Target, the chromosomal replication initiator DnaA C-terminal domain-containing protein from Caudoviricetes: MNCQKLKNDFINMKDKTLKEVCDILRKYDMNWEISLSYFVAGLFGVDRADMLSKDRSKDIVYARWFYWYVLREVCKKDYETIAQEVSIDDAIFVTSSIYQGISNMQELISSNSFYRDKWMIVKSMVSLKKPA

Starting binder, a nanobody: QVQLVESGGGSVQAGGSLRLSCAASGSNLNFLLTAWFRQAPGKGREGVAVIGVQPMYADAVKGRFTISQDNAKNTLYLQMNSLKPEDTAMYYCAAESFGSTSTGDGEYSFFDYWGQGTQVTVSS

Predicted complex (target, then binder):
Amino acid sequence: MNCQKLKNDFINMKDKTLKEVCDILRKYDMNWEISLSYFVAGLFGVDRADMLSKDRSKDIVYARWFYWYVLREVCKKDYETIAQEVSIDDAIFVTSSIYQGISNMQELISSNSFYRDKWMIVKSMVSLKKPA
Amino acid sequence: QVQLVESGGGSVQAGGSLRLSCAASGSNLNFLLTAWFRQAPGKGREGVAVIGVQPMYADAVKGRFTISQDNAKNTLYLQMNSLKPEDTAMYYCAAESFGSTSTGDGEYSFFDYWGQGTQVTVSS
């Protein structure tokens, strides 16, 4: 898999429509785990680096919680593993923060169509990937 | 509990058309993620078309198959045009469980409810 090509295609994802994001992701036909942070940043129209940081802007925080939620539900990672994997450089997230963020996103998905629709898109794309 | 019953399968020659139906009871389909899957003999079950926010299709069927729902009849459809021998498979209707999480062990297992399947056979 070519990580540099993936990064280049996902530059400025916040300026792309949902259809454009989905078209780019289909183009790669890739392991979802490797591209998930780019995909989620694209779905929410946020900068991927901001999403992975400690940025406390509401839109960024909700995208970050959604990314963690996808890691939990699609990749089946436990909270400790997620905390270790998303803690990069100076951005350190402890297990309790991961649990709380995922719990908050579960509630948003249950009660708010904006988040529910994005989760349905993720499930739809996962369901259409070819068996490994 | 949601129950799903497929119908409309059969044998056709290549280039032909079929329309599959999936009648649902126990819940309203327009609140669920719904899909068609297929499984050819000796192969894994694969997603064909999904409808939730918008219809989405596997690359192999784009432009030939159309997924739709009739909310008044609580029925999911798959219109299959320009059929090819490689479309030969058992076709399954599937729906997510409302409020359920995926099982950790199931391949592509966001869908808890499955029909029994309907056979589609496309001859040369």

The site centred on the target's helical stretch from Arg116 to Leu128, flanked by helical Leu18, Cys22 and Val74 and by loop residues Lys76 and Pro131. Numbering runs sequentially along each chain, without an antibody scheme. Every structure here was predicted, and every verdict on binding was computed from those structures, not measured. Each step edited the best binder so far, called the parent, and was compared with it. Edited residues belong to the binder, and the residues they touch to the target.

The first step combined Val50Leu and Gly52Pro in CDR2. Val50 had rested on the target's Ser124 and Leu128, while Gly52 grazed Met120. Under these edits, predicted affinity fell sharply, and the parent stayed. No reliable pose emerged, so crowding by leucine or backbone strain from proline could only be guessed at.

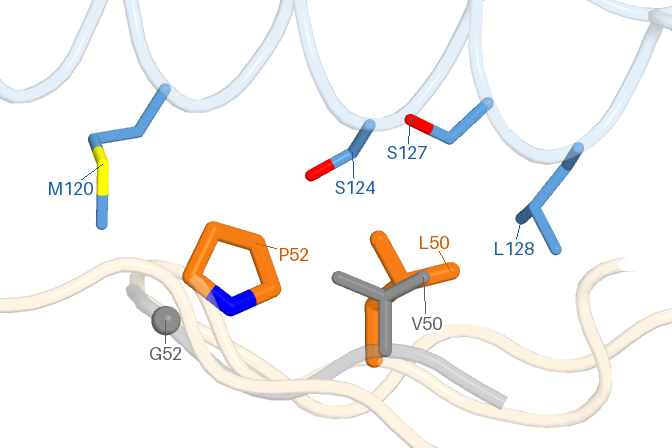
Val50Leu and Gly52Pro near Met120, Ser124 and Leu128, with old side chains gray, new ones orange and target residues blue. Here and below, any dashes link polar atoms that lie close in one sampled model; the text follows the consensus of the predictions, so the two can differ.

Next came Tyr57Arg and Ala58Pro in CDR2, with Phe110Ser in CDR3. The first two positions had brushed Leu128, and Phe110 had lain against Trp119, Lys123 and Val126. With this trio, the modelled association seemed to deteriorate badly. The variant could not be placed confidently. Losing the ring was a plausible cause, though not separable from the other edits.

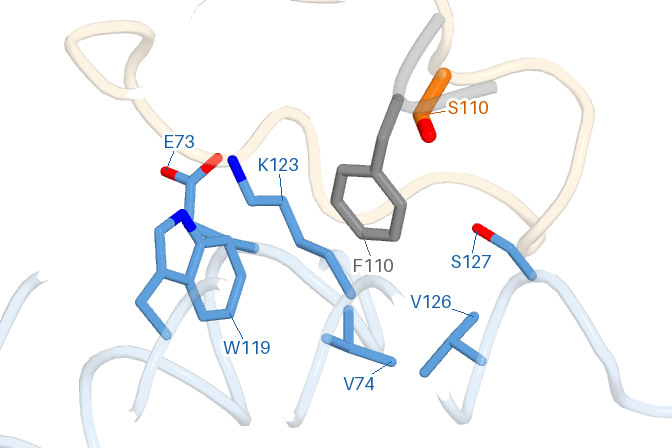
Phe110Ser, overlaid on the parent's pose, near Trp119, Lys123 and Val126.

Glu107Pro replaced a CDR3 glutamate that skimmed Pro131 and Ala132. The model reported improved binding, and this became the parent. Proline made no lasting target contact, so any benefit may have come from stiffening the loop or removing an unpaired charge.

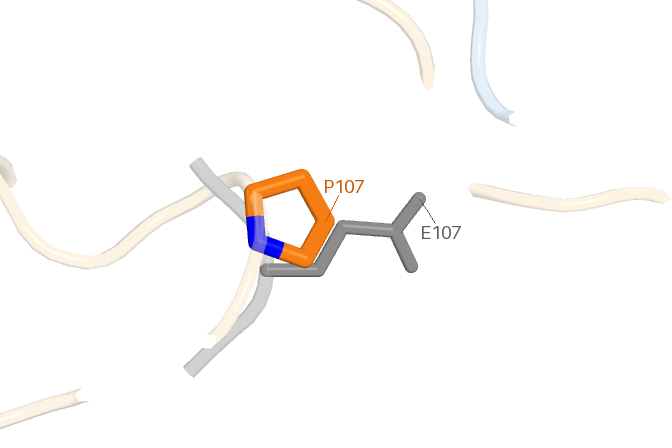
Glu107Pro, with the old binder overlaid on the new pose and no target residue near enough to draw.

Phe110Tyr added a hydroxyl to the ring lying on Trp119, Lys123 and Val126. Under this edit, computed affinity went down, and it was dropped. Tyrosine kept all three partners, and the binder's Pro107 gained a backbone hydrogen bond to Ser127, so the contacts did not explain the decline.

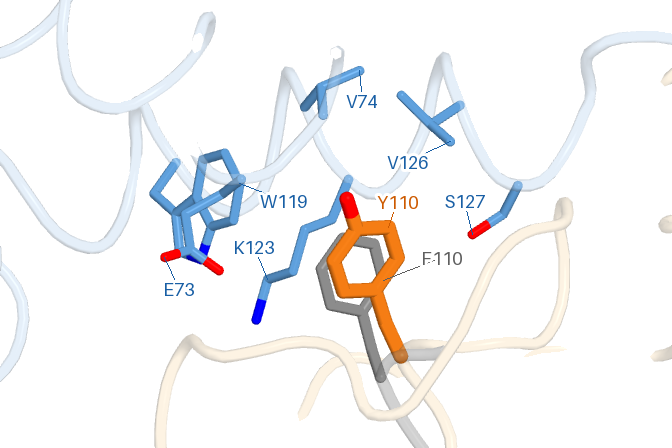
Phe110Tyr beside Trp119, Lys123 and Val126.

Val50Ala shortened the side chain covering Ser124 and Leu128. With alanine, the predicted association seemed to weaken, so valine stayed. Only the Leu128 contact survived, and the binder's Leu33 lost Met120. Valine's extra carbons probably filled space that alanine left empty.

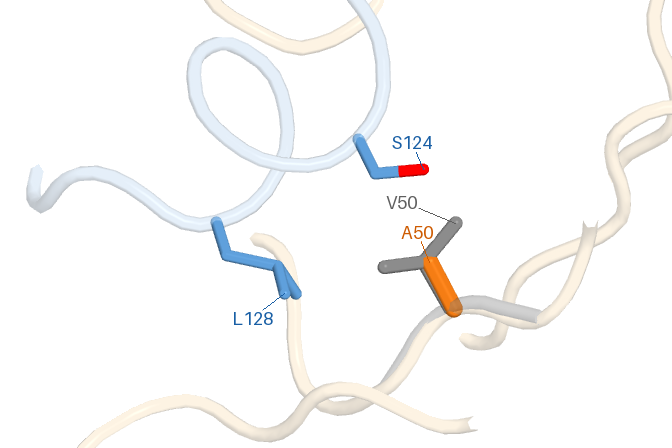
Val50Ala beside Ser124 and Leu128, with the old binder overlaid on the new pose.

Glu96Ile and Phe110Trp changed two CDR3 residues. Glu96 had formed a salt bridge with Lys123, which Phe110 touched along with Trp119 and Val126. Model output showed severely impaired binding, and neither edit was kept. No trustworthy pose was found. The lost charge, the larger ring or both might have been responsible.

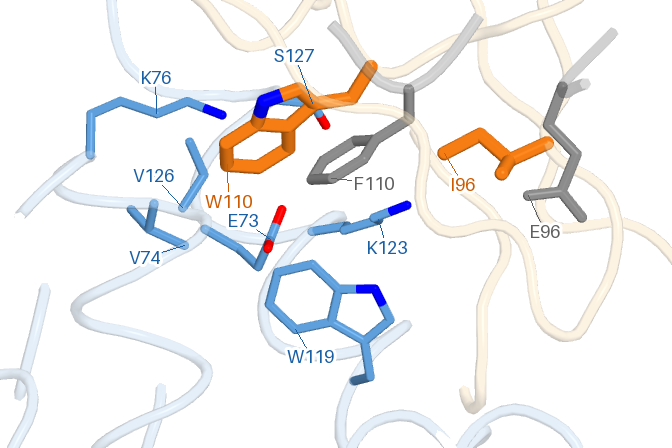
Glu96Ile and Phe110Trp near Trp119, Lys123 and Val126.

The next step joined Gln54Ile in CDR2 with Phe110Tyr and Phe111Tyr in CDR3. Gln54 had no stable partner, Phe110 met Trp119, Lys123 and Val126, and Phe111 leaned on Ser127. Under these edits, predicted affinity went up, and all three were carried forward. Ile54 reached Cys22, Tyr111 added a hydrogen bond to its packing on Ser127, and the binder's Val53 picked up Met120. Tyr110 held Lys123 and Val126 but not Trp119. Since Phe110Tyr had fared worse alone, the gain likely depended on one or both companions.

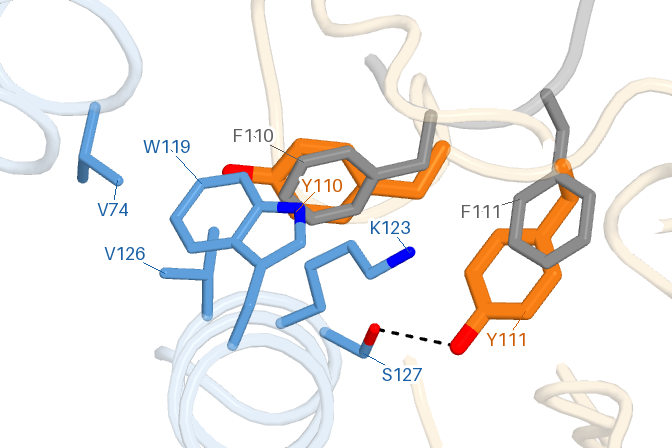
Phe110Tyr and Phe111Tyr near Lys123, Val126 and Ser127.

Gly99Thr altered a CDR3 position with no consistent target contact. With threonine, the computed association seemed to deteriorate, and glycine stayed. Threonine found no partner either, although the binder's Phe98 gained contacts with Arg116 and Lys123, and Glu96 packed against Lys123. Those gains left the result unexplained; perhaps the loop needed glycine's flexibility.

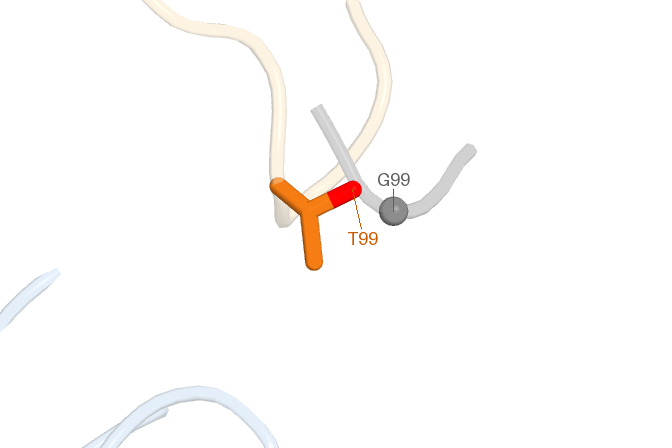
Gly99Thr, with the old binder overlaid on the new pose and no target residue within drawing range.

Leu32Asn in CDR1 came with Ile54Met. Leu32 had scarcely reached Met120, and Ile54 sat on Cys22. The prediction for the pair was improved binding, giving a new parent. Asn32 settled against Met120, and Met54 spanned Leu18 and Cys22. Elsewhere in the binder, Pro107 gained Val126 and Met56 lost Ser124. Methionine's longer nonpolar chain plausibly suited that patch, but neither edit was tested alone.

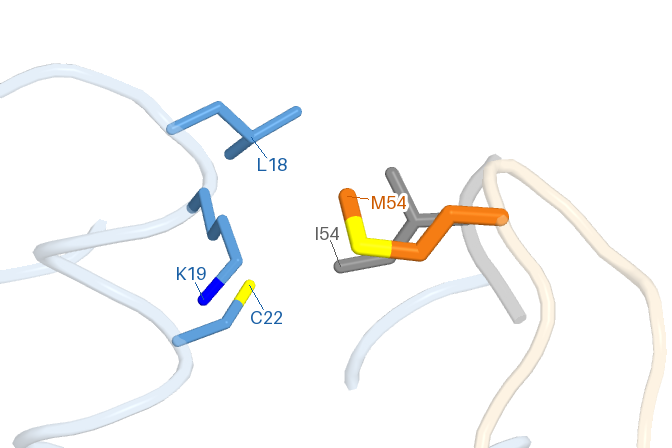
Ile54Met beside Leu18, Lys19 and Cys22.

Leu33Phe in CDR1 was paired with Gly104Pro in CDR3. Leu33 had nestled against Met120 and Lys123, and the Gly104 backbone was hydrogen bonded to Lys76. Under these edits, expected affinity went down, and both were discarded. Phe33 kept leucine's partners and added Ser124, while Pro104 lost hold of the target. The missing bond or the bulkier ring could have been the cost.

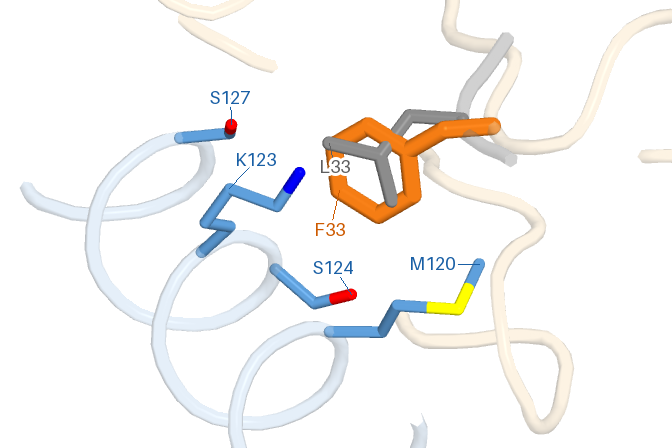
Leu33Phe beside Met120, Lys123 and Ser124.

Pro107Trp replaced a proline that by now lay on Val126 and Ser127. With tryptophan, the modelled association seemed to weaken, so proline remained. The same two contacts persisted. As proline had also outdone glutamate, its constraint on the backbone may have mattered more than side-chain surface.

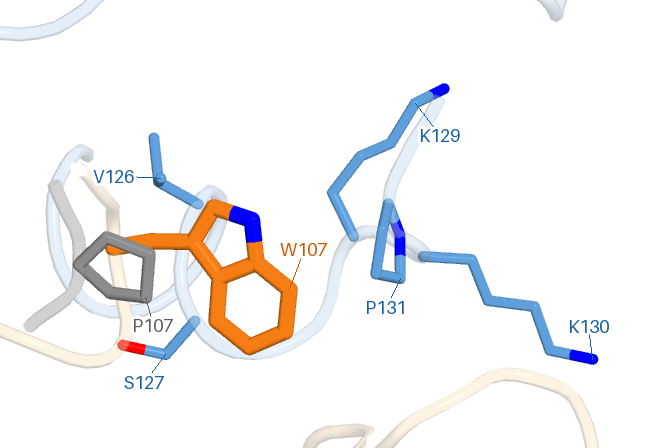
Pro107Trp near Val126, Ser127 and Pro131.

Leu33Val removed one carbon from the side chain touching Met120 and Lys123. The model indicated greatly impaired binding, and leucine was retained. Valine held neither contact, suggesting that it was too short to reach the helix.

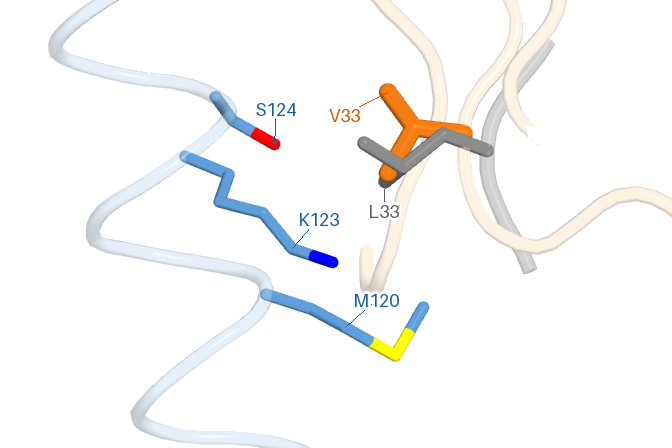
Leu33Val near Met120, Lys123 and Ser124.

Gly52Asn, Gly104Ala and Tyr111His came together. Gly52 had grazed Met120 and Ser124, Gly104 bonded to Lys76, and Tyr111 both touched and hydrogen bonded to Ser127. Under these edits, predicted affinity dropped steeply, and the parent stood. Asn52 pressed on Met120 and bonded to Ser124, but Ala104 and His111 only brushed their former partners. The binder's Leu33 lost both contacts and its framework Glu46 lost Pro131. These losses apparently outweighed the gains, which included Met56 on the target's Ile121 and Tyr110 on Trp119.

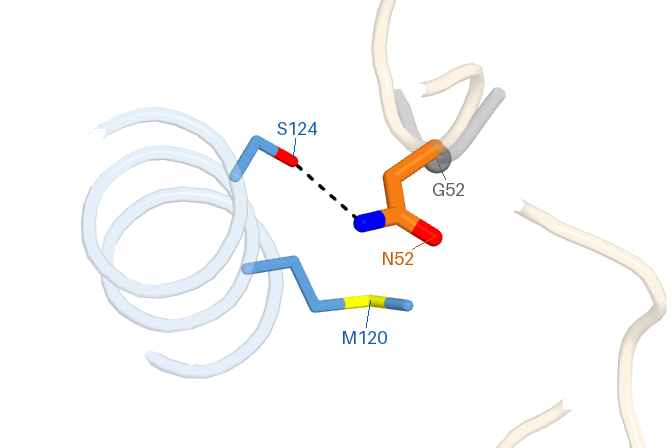
Gly52Asn beside Met120 and Ser124.

Tyr111Arg exchanged the ring that lay on and bonded to Ser127 for a flexible, charged chain. With arginine, the computed association seemed to deteriorate markedly, so tyrosine stayed. The hydrogen bond survived but the packing vanished, and the binder's Pro107 left Val126 and Ser127, although Phe98 reached Arg116. A hydrogen bond alone seemed insufficient, and positive charge near Lys123 may also have hurt.

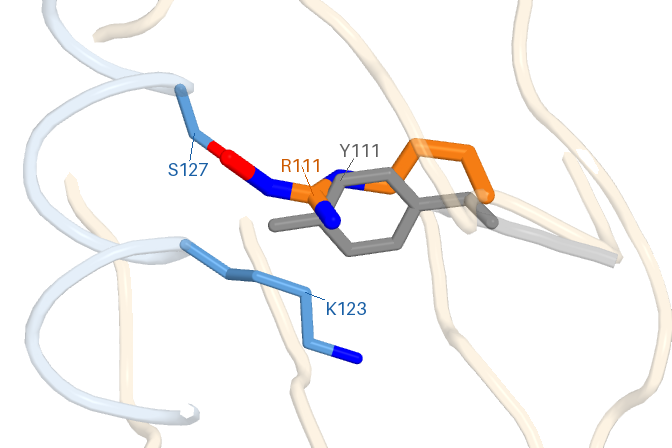
Tyr111Arg near Lys123 and Ser127.

Glu96His changed the salt-bridge partner of Lys123. Model output showed much poorer binding, and the edit was rejected. Histidine hardly met the lysine, while the binder's Leu33 lost Met120 and Gly104 lost its bond to Lys76. The charge pair probably helped seat the surrounding loops.

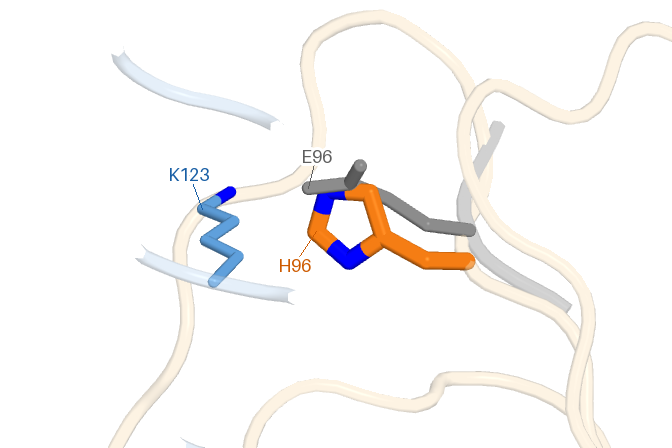
Glu96His beside Lys123.

Tyr110Ser removed the ring covering Lys123 and Val126. Under this edit, predicted affinity went down, and tyrosine was kept. Serine had no steady partner, presumably being too small to cover that surface. New contacts from the binder's Met56 to Ser124 and Phe98 to Arg116 did not compensate.

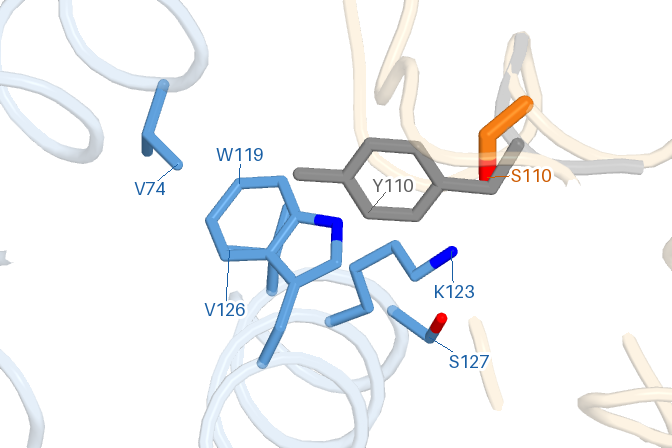
Tyr110Ser near Trp119, Lys123 and Val126.

Ala58Phe accompanied Tyr110Gly. Ala58 had just brushed Leu128, while Tyr110 rested on Lys123 and Val126. With this pair, the modelled association seemed far weaker, and the parent was unchanged. Phe58 reached Lys130, and the binder's Ser100, Thr101 and Thr103 formed hydrogen bonds to Lys123, Trp119 and Glu73, respectively. Gly110, however, held nothing. Losing the ring likely contributed, as with serine, though Phe58 may have added to the cost.

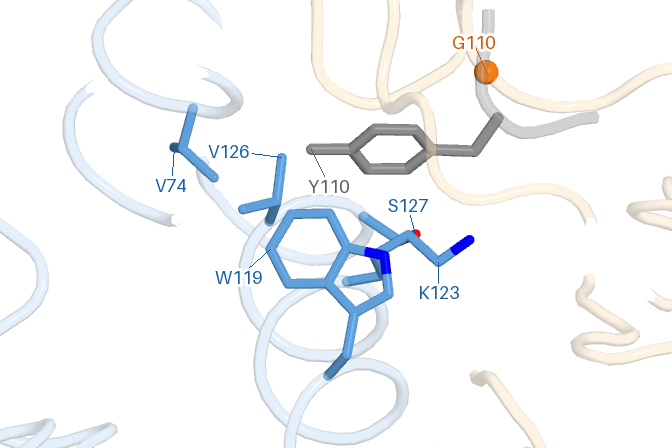
Tyr110Gly near Trp119, Lys123 and Val126.

Glu96Asp shortened the acid paired with Lys123. The model predicted impaired binding, and glutamate stayed. The salt bridge remained, which fitted a milder decline than with histidine. Glutamate's extra length probably allowed better geometry.

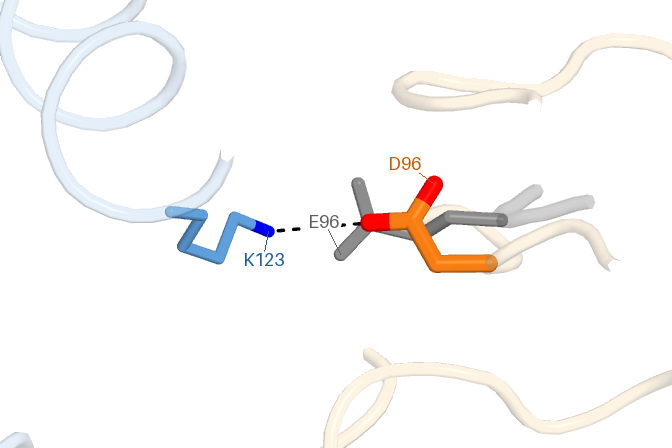
Glu96Asp beside Lys123.

The best design overall carried Leu32Asn, Gln54Met, Glu107Pro, Phe110Tyr and Phe111Tyr. It was predicted to bind far better than the starting nanobody, with moderate confidence in the modelled interface.

Final binder: QVQLVESGGGSVQAGGSLRLSCAASGSNLNFNLTAWFRQAPGKGREGVAVIGVMPMYADAVKGRFTISQDNAKNTLYLQMNSLKPEDTAMYYCAAESFGSTSTGDGPYSYYDYWGQGTQVTVSS

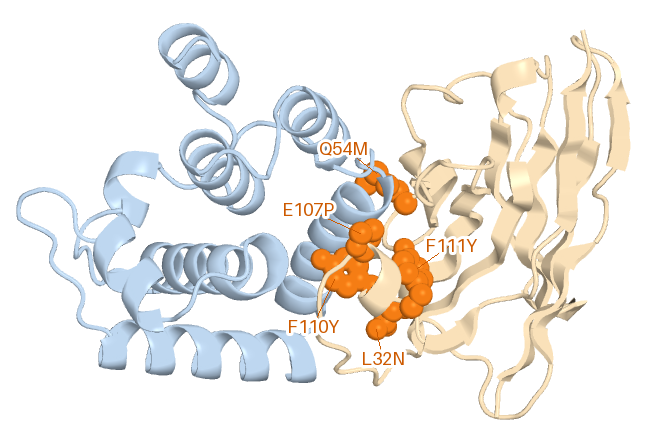
The final complex, with the target pale blue, the binder pale orange and side chains that differ from the start as orange spheres.

The predictions favored a binder that covered the target's helix around Met120 to Leu128 with well-sized nonpolar side chains: Leu33 on Met120 and Lys123, Val50 on Ser124 and Leu128, and an aromatic ring at 110 on Lys123 and Val126. They also favored glutamate at 96 to pair with Lys123, proline at 107, and tyrosine at 111 to both touch and bond to Ser127. Met54 on Leu18 and Cys22, Asn32 on Met120, and the glycines at 52 and 104 had support only from combined edits. They argued against shrinking the binder's side chains at 33, 50 or 110, shortening or neutralizing the acid at 96, and introducing threonine at 99, tryptophan at 107 or arginine at 111. Extra contacts elsewhere did not make up for losing the central ones.